# Fitting a minibinder to a strand, a loop and a helix

How do you cover a protein surface that is oily in some places and charged in others? This site, on a thioredoxin family protein from Candidatus Coproplasma, sets isoleucines and a tryptophan beside charged side chains and exposed backbone. Burying the oily groups is generally favorable, but polar groups that lose their water need new partners.

The target sequence: MTDKIDDRICLVEIGGEACAGCHALMPEAREAAKKFKIPFYYFDAGEAEELVTKWQVSAVPSLYIVADGAPFASCRGYQPQEILEIWIENKLQEHSNVK

The starting minibinder, 83 residues long: SALLAAIRNASFAEAVRLLRERFRQVAGSLSSEKEQRIKAYLENQLDILEPKAEENGEVSEEDLEDMENAALILQALQREKSQ

Predicted complex (target, then binder):
Amino acid sequence: MTDKIDDRICLVEIGGEACAGCHALMPEAREAAKKFKIPFYYFDAGEAEELVTKWQVSAVPSLYIVADGAPFASCRGYQPQEILEIWIENKLQEHSNVK
Amino acid sequence: SALLAAIRNASFAEAVRLLRERFRQVAGSLSSEKEQRIKAYLENQLDILEPKAEENGEVSEEDLEDMENAALILQALQREKSQ
């Protein structure tokens, strides 16, 4: 399920089928990830119960920035692309500085 | 990153109060469509966080993350406006 995010940084949305906010977030998150040249993945919470449990997902939509198969940053709810770009940039820089 | 350092060293209630004050300092100068969307985001997050700061209860790791995310956005906005 998450093997494509093993050694790379990627952006993951956990969403749901009957979730308008999740569908509104998806294209904006995809474009934000594209700006930083990281993959974007979407998983339906009902079909990704293992991830929901592992990451302790409390709400949909939720976004995670993942490195080496583990999230190091998260945010909850709909956020427009320009907010996501600022957030991703700062979290990536912070992650790089810690490594 | 003086704002982020202050946020991380303060109690949750102090941090949220600091965020609101810093937001007030820049909000009147925000005019572009991008700035209005950022302003709306920050307003909404502060509206969510402030009641939690007043409960004197335990704050979740998710609440702390929400607060830090808002601080990141506010710091970026402040840098653009302090030209």

All structures and shifts in binding here come from computation, with nothing measured at the bench. Every change is made in the binder, and each design is compared with the baseline, the best design up to that point.

At the start, the binder's helix 4 lies across the target strand carrying S74 and R76 and the target helix carrying I83, I86 and W87. The binder's helix 3 meets target Q79, E82 and I83, while its helix 1 reaches target E94.

## The target's strand and the charged contacts

Bearing the D66->A substitution, the binder is predicted to bind the target far less strongly. Binder D66, on helix 4, forms a salt bridge with target R76, which alanine's methyl group cannot do. The variant has no reliable placement on the target, suggesting that this charge pair helps position the helix. The starting design remains the baseline.

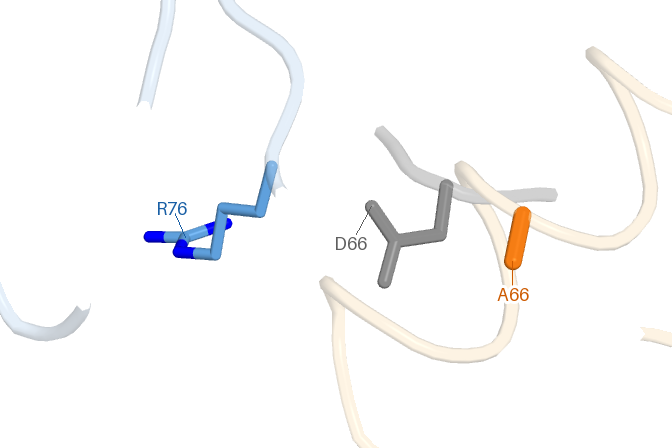
D66->A beside target R76, with the old side chain in gray, the new one in orange and the target in blue. These views use one predicted model apiece and draw its polar contacts as dashes; only those that persist from model to model count as bonds in the text.

In the E65->K variant, the association with the target is computed to be weaker than in the baseline. Binder E65 rests against target S74 and hydrogen bonds to its backbone. Lysine still hydrogen bonds to S74 but gives up the backbone bond and the packing, and binder L72 loses touch with target K91. The poorer fit to the strand, or a positive charge near target R76, may be responsible. Glutamate stays.

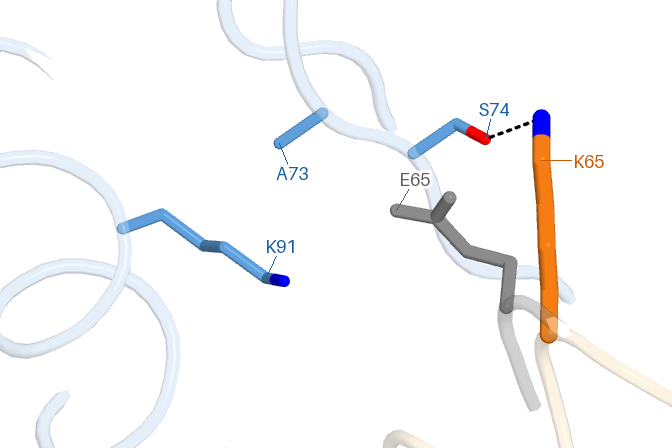
E65->K with target A73, S74 and K91.

The modeled complex suggests that R8->Y leaves binding about where it is. On helix 1, binder R8 pairs with target E94, whereas tyrosine finds no lasting partner. Contacts also rearrange around target R76, which trades a salt bridge with binder D63 for one with E65 and no longer sits near the like charge of binder K52. These effects may cancel, and the change is not kept.

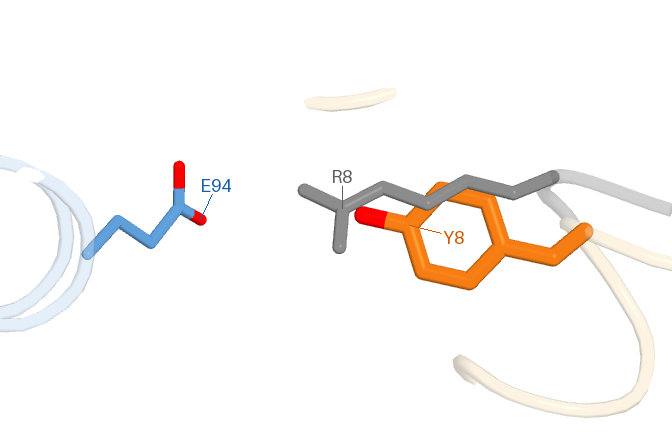
R8->Y with target E94.

In simulations of the complex, the Y41->M + E65->Y variant is computed to bind about as favorably as the baseline. On helix 3, methionine lies against target P80 and I83, where tyrosine met Q79 and I83. The new binder Y65 leaves target S74 to cover C75 and R76, hydrogen bonding to the backbone of R76. The whole binder shifts, apparently exchanging one workable set of contacts for another. Neither change carries forward.

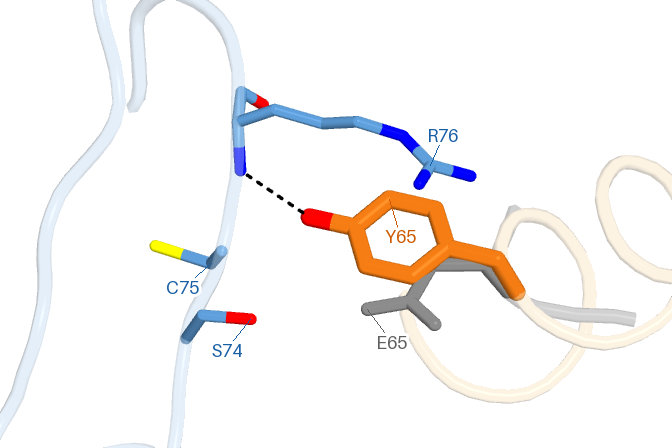
E65->Y with target S74, C75 and R76, the old binder overlaid on the new pose.

## The binder's helix 3

The Y41->W + D63->E variant's affinity for the target is estimated to be higher than the baseline's. Tryptophan keeps tyrosine's packing against target Q79 and I83 and adds a hydrogen bond to Q79. Its broad ring and NH donor plausibly suit this meeting of oily and polar surfaces.

On helix 4, E63 lacks the salt bridge that D63 made with target R76, but binder E65 picks one up, and binder K52 is no longer close to that arginine. The credit cannot be divided between the changes, and both enter the baseline.

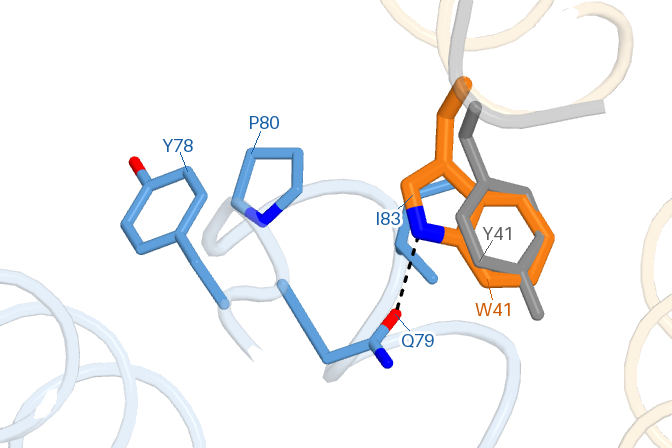
Y41->W with target Y78, Q79, P80 and I83.

The E35->M variant shows better predicted binding. Neither glutamate nor methionine at this helix 3 position makes a persistent target contact. Elsewhere, packing is lost between binder R37 and target E82, and between binder L72 and target K91. The contacts do not explain the gain, but M35 joins the baseline.

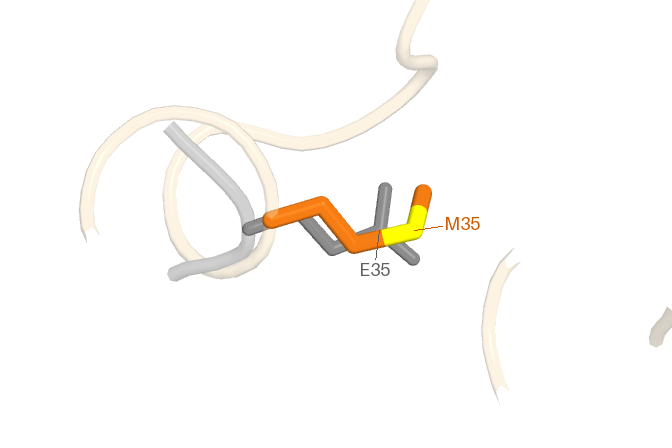
E35->M, with no target residue near enough to draw.

## Along the target's helix

With the L72->H substitution, the binder is expected to hold the target far less strongly. Binder L72, on helix 4, sits against target I86 and N90, while histidine only grazes N90 and E94. The hydrogen bond from binder W41 to target Q79 also disappears, as does the salt bridge from binder E62 to target R76. A flat, polar ring seems a poor replacement for an aliphatic side chain here, and the change is dropped.

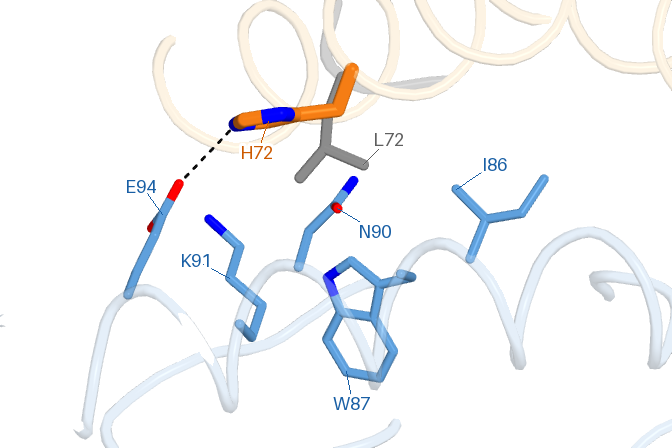
L72->H with target I86, W87, N90, K91 and E94.

In the R8->L variant, the modeled grip on the target is weaker than the baseline's. Leucine gives up the salt bridge to target E94 and makes no stable contact in return. Tyrosine lost the same bridge at no clear cost in an earlier baseline, so the missing charge pair is at most a partial explanation. R8 stays.

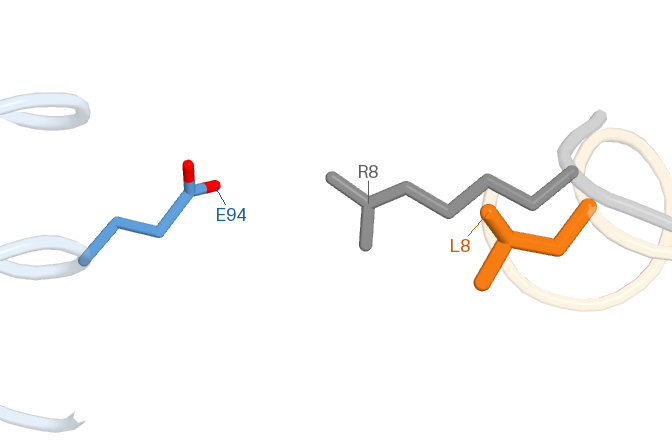
R8->L with target E94.

The modeled complex suggests that L72->I tightens binding relative to the baseline. Leucine touches target I86 and N90, and isoleucine retains only N90, but binder N69, a helical turn away, now settles against target W87. Isoleucine is similarly oily and branches closer to the backbone, which may let this stretch of helix 4 seat better. I72 is carried forward.

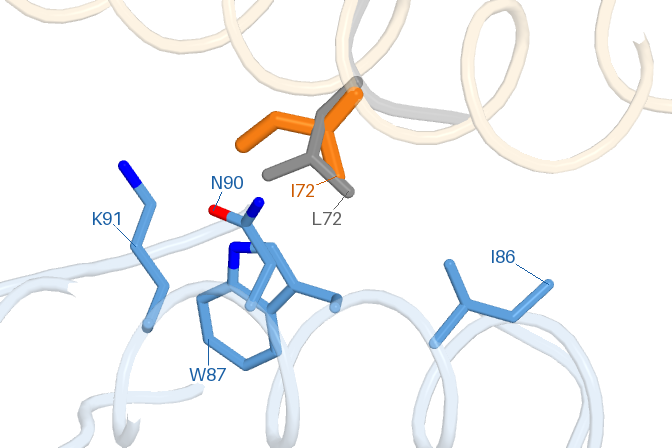
L72->I with target I86, W87, N90 and K91.

## Target R76, the isoleucine patch and the rim

In simulations, the I38->L + Q45->N + E62->A variant is predicted to bind more favorably than the baseline. On helix 3, residue 38 moves its packing from target I83 to I86, while residue 45 has no regular target partner in either form. On helix 4, A62 still lies against target R76 but loses glutamate's salt bridge to it and a hydrogen bond to target S58.

New packing joins binder K34, E65 and I72 to target E82, A73 and W87, respectively, although binder W41 leaves target P80. With binder E65 and D66 already serving R76, another acid may be dispensable. No single change can claim the improvement, and all three pass into the baseline.

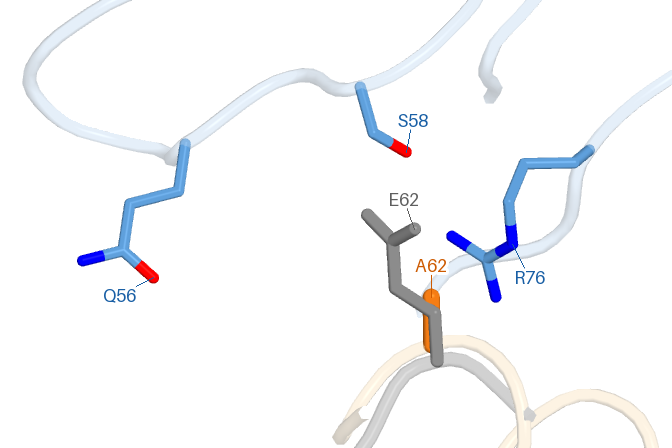
E62->A with target Q56, S58 and R76.

The K34->R + I73->V + S82->N variant's affinity is estimated to be close to the baseline's. Binder R34 forms a salt bridge with target E82, where lysine simply packed. The smaller V73, on helix 4, keeps isoleucine's contact with target I83 but no longer reaches I86. The binder's own residue 82 makes no sustained contact before or after. A gain may offset a loss, or each may matter little, and the baseline stands.

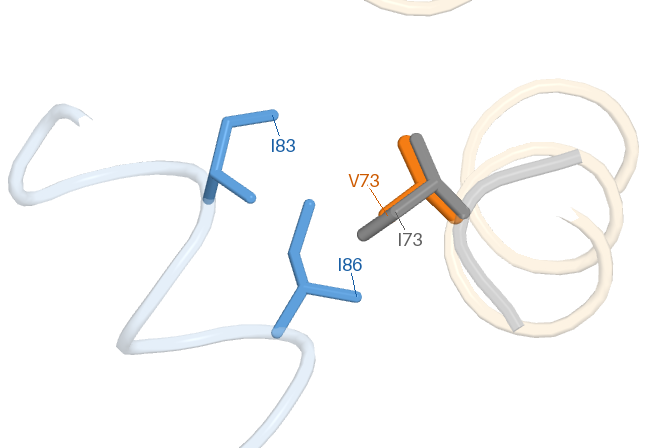
I73->V with target I83 and I86.

The R8->K variant shows essentially unchanged binding in the prediction. Arginine bridges to target E94 but also sits near the positive target K91, whereas the shorter lysine only brushes E94. Losing an attraction together with a repulsion could leave little net effect. Arginine is retained.

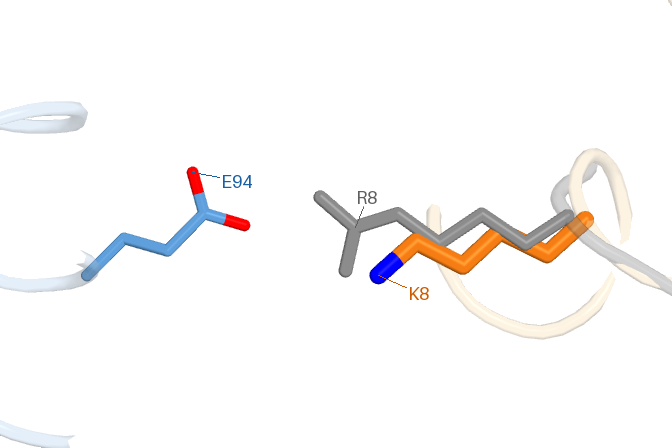
R8->K with target E94.

Carrying A62->S, the binder is predicted to bind with about the same strength. Serine rests against target R76 just as alanine does, and its hydroxyl gains no hydrogen bond to the target. Either small side chain appears to fit, and the baseline keeps alanine.

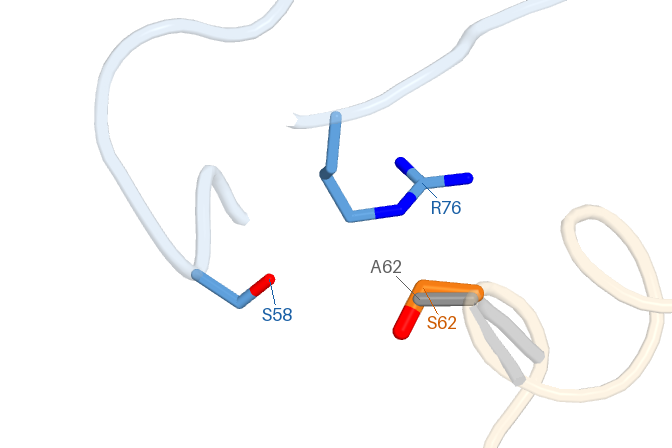
A62->S with target S58 and R76.

In the D66->Y variant, the computed association is far weaker than in the baseline. The salt bridge to target R76 is gone, and the bulky, neutral ring makes only glancing contact with target Q79. Binder K34 and E65 also lose their packing against target E82 and A73. Since both a small and a large neutral replacement fare badly, aspartate's charge is probably what matters. D66 stays.

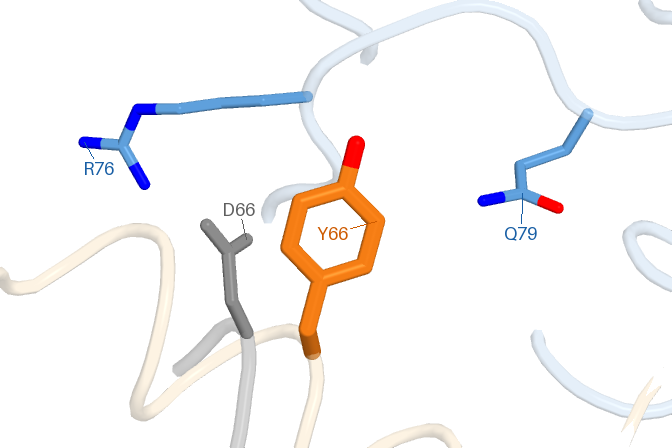
D66->Y with target R76 and Q79.

The modeled complex indicates that I73->F loosens binding. Isoleucine fits against target I83 and I86, while phenylalanine meets Q79, I83 and W87 in a shifted pose. Helix 3 finds new contacts, including a salt bridge from binder K34 to target E28, but binder K34 and R37 lose their contacts with target E82, and binder L38 leaves target I86. The ring seems too bulky for the original arrangement and is not kept.

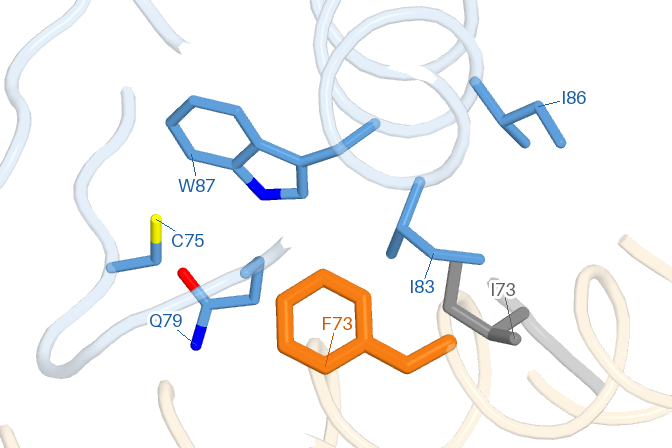
I73->F with target C75, Q79, I83, I86 and W87.

When the complex is simulated, the E54->R + I73->V variant is expected to bind about as favorably as the baseline. Binder residue 54, on helix 3, has no consistent target contact with either charge. Valine again holds target I83 and lets go of I86, suggesting that a slightly smaller aliphatic residue is tolerated here. Neither change is adopted.

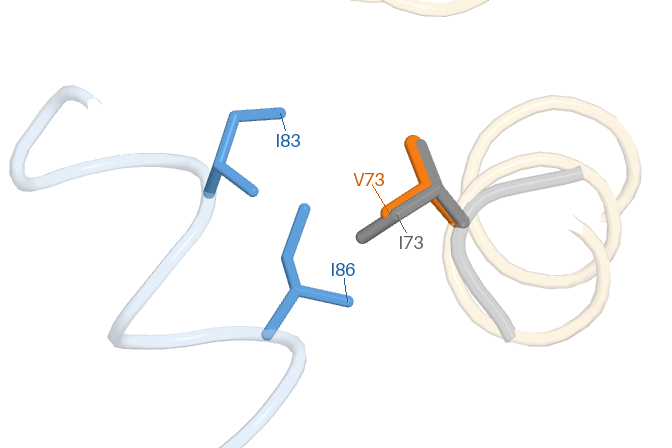
I73->V, from the design with E54->R, beside target I83 and I86.

## The interface as a whole

The best design overall is the one produced by I38->L + Q45->N + E62->A, which also inherits Y41->W, D63->E, E35->M and L72->I. It is predicted to bind far better than the starting design, with a confidently modeled interface.

Its sequence: SALLAAIRNASFAEAVRLLRERFRQVAGSLSSEKMQRLKAWLENNLDILEPKAEENGEVSEAELEDMENAAIILQALQREKSQ

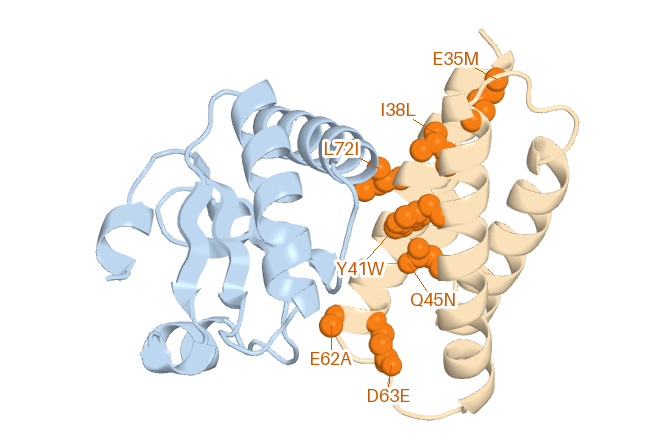
The final complex, with the target in pale blue, the binder in pale orange and side chains that differ from the start as orange spheres.

Along the target's strand, the predictions favor polar partners. Binder D66 pairs with target R76, and both neutral replacements are very costly. Binder E65 also pairs with R76 and, like binder N69, hydrogen bonds to the backbone of target S74, with N69 engaging target W87 as well. Lysine is disfavored at binder position 65, while a small residue suffices at 62.

Against the target's helix, the predictions favor medium-sized aliphatic side chains: leucine at binder position 38, isoleucine at 72, and isoleucine or valine at 73. Histidine at 72 and phenylalanine at 73 are choices to avoid. Binder W41 spans the polar Q79 and oily I83 of the target, although its support, like that for L38 and A62, comes from combined changes.

At the rim, the favored design sets binder K34 and R37 against target E82 and keeps arginine at binder position 8, where lysine is tolerated and leucine is disfavored. The predictions also prefer methionine at binder position 35, a reminder that a residue can matter without a steady contact of its own.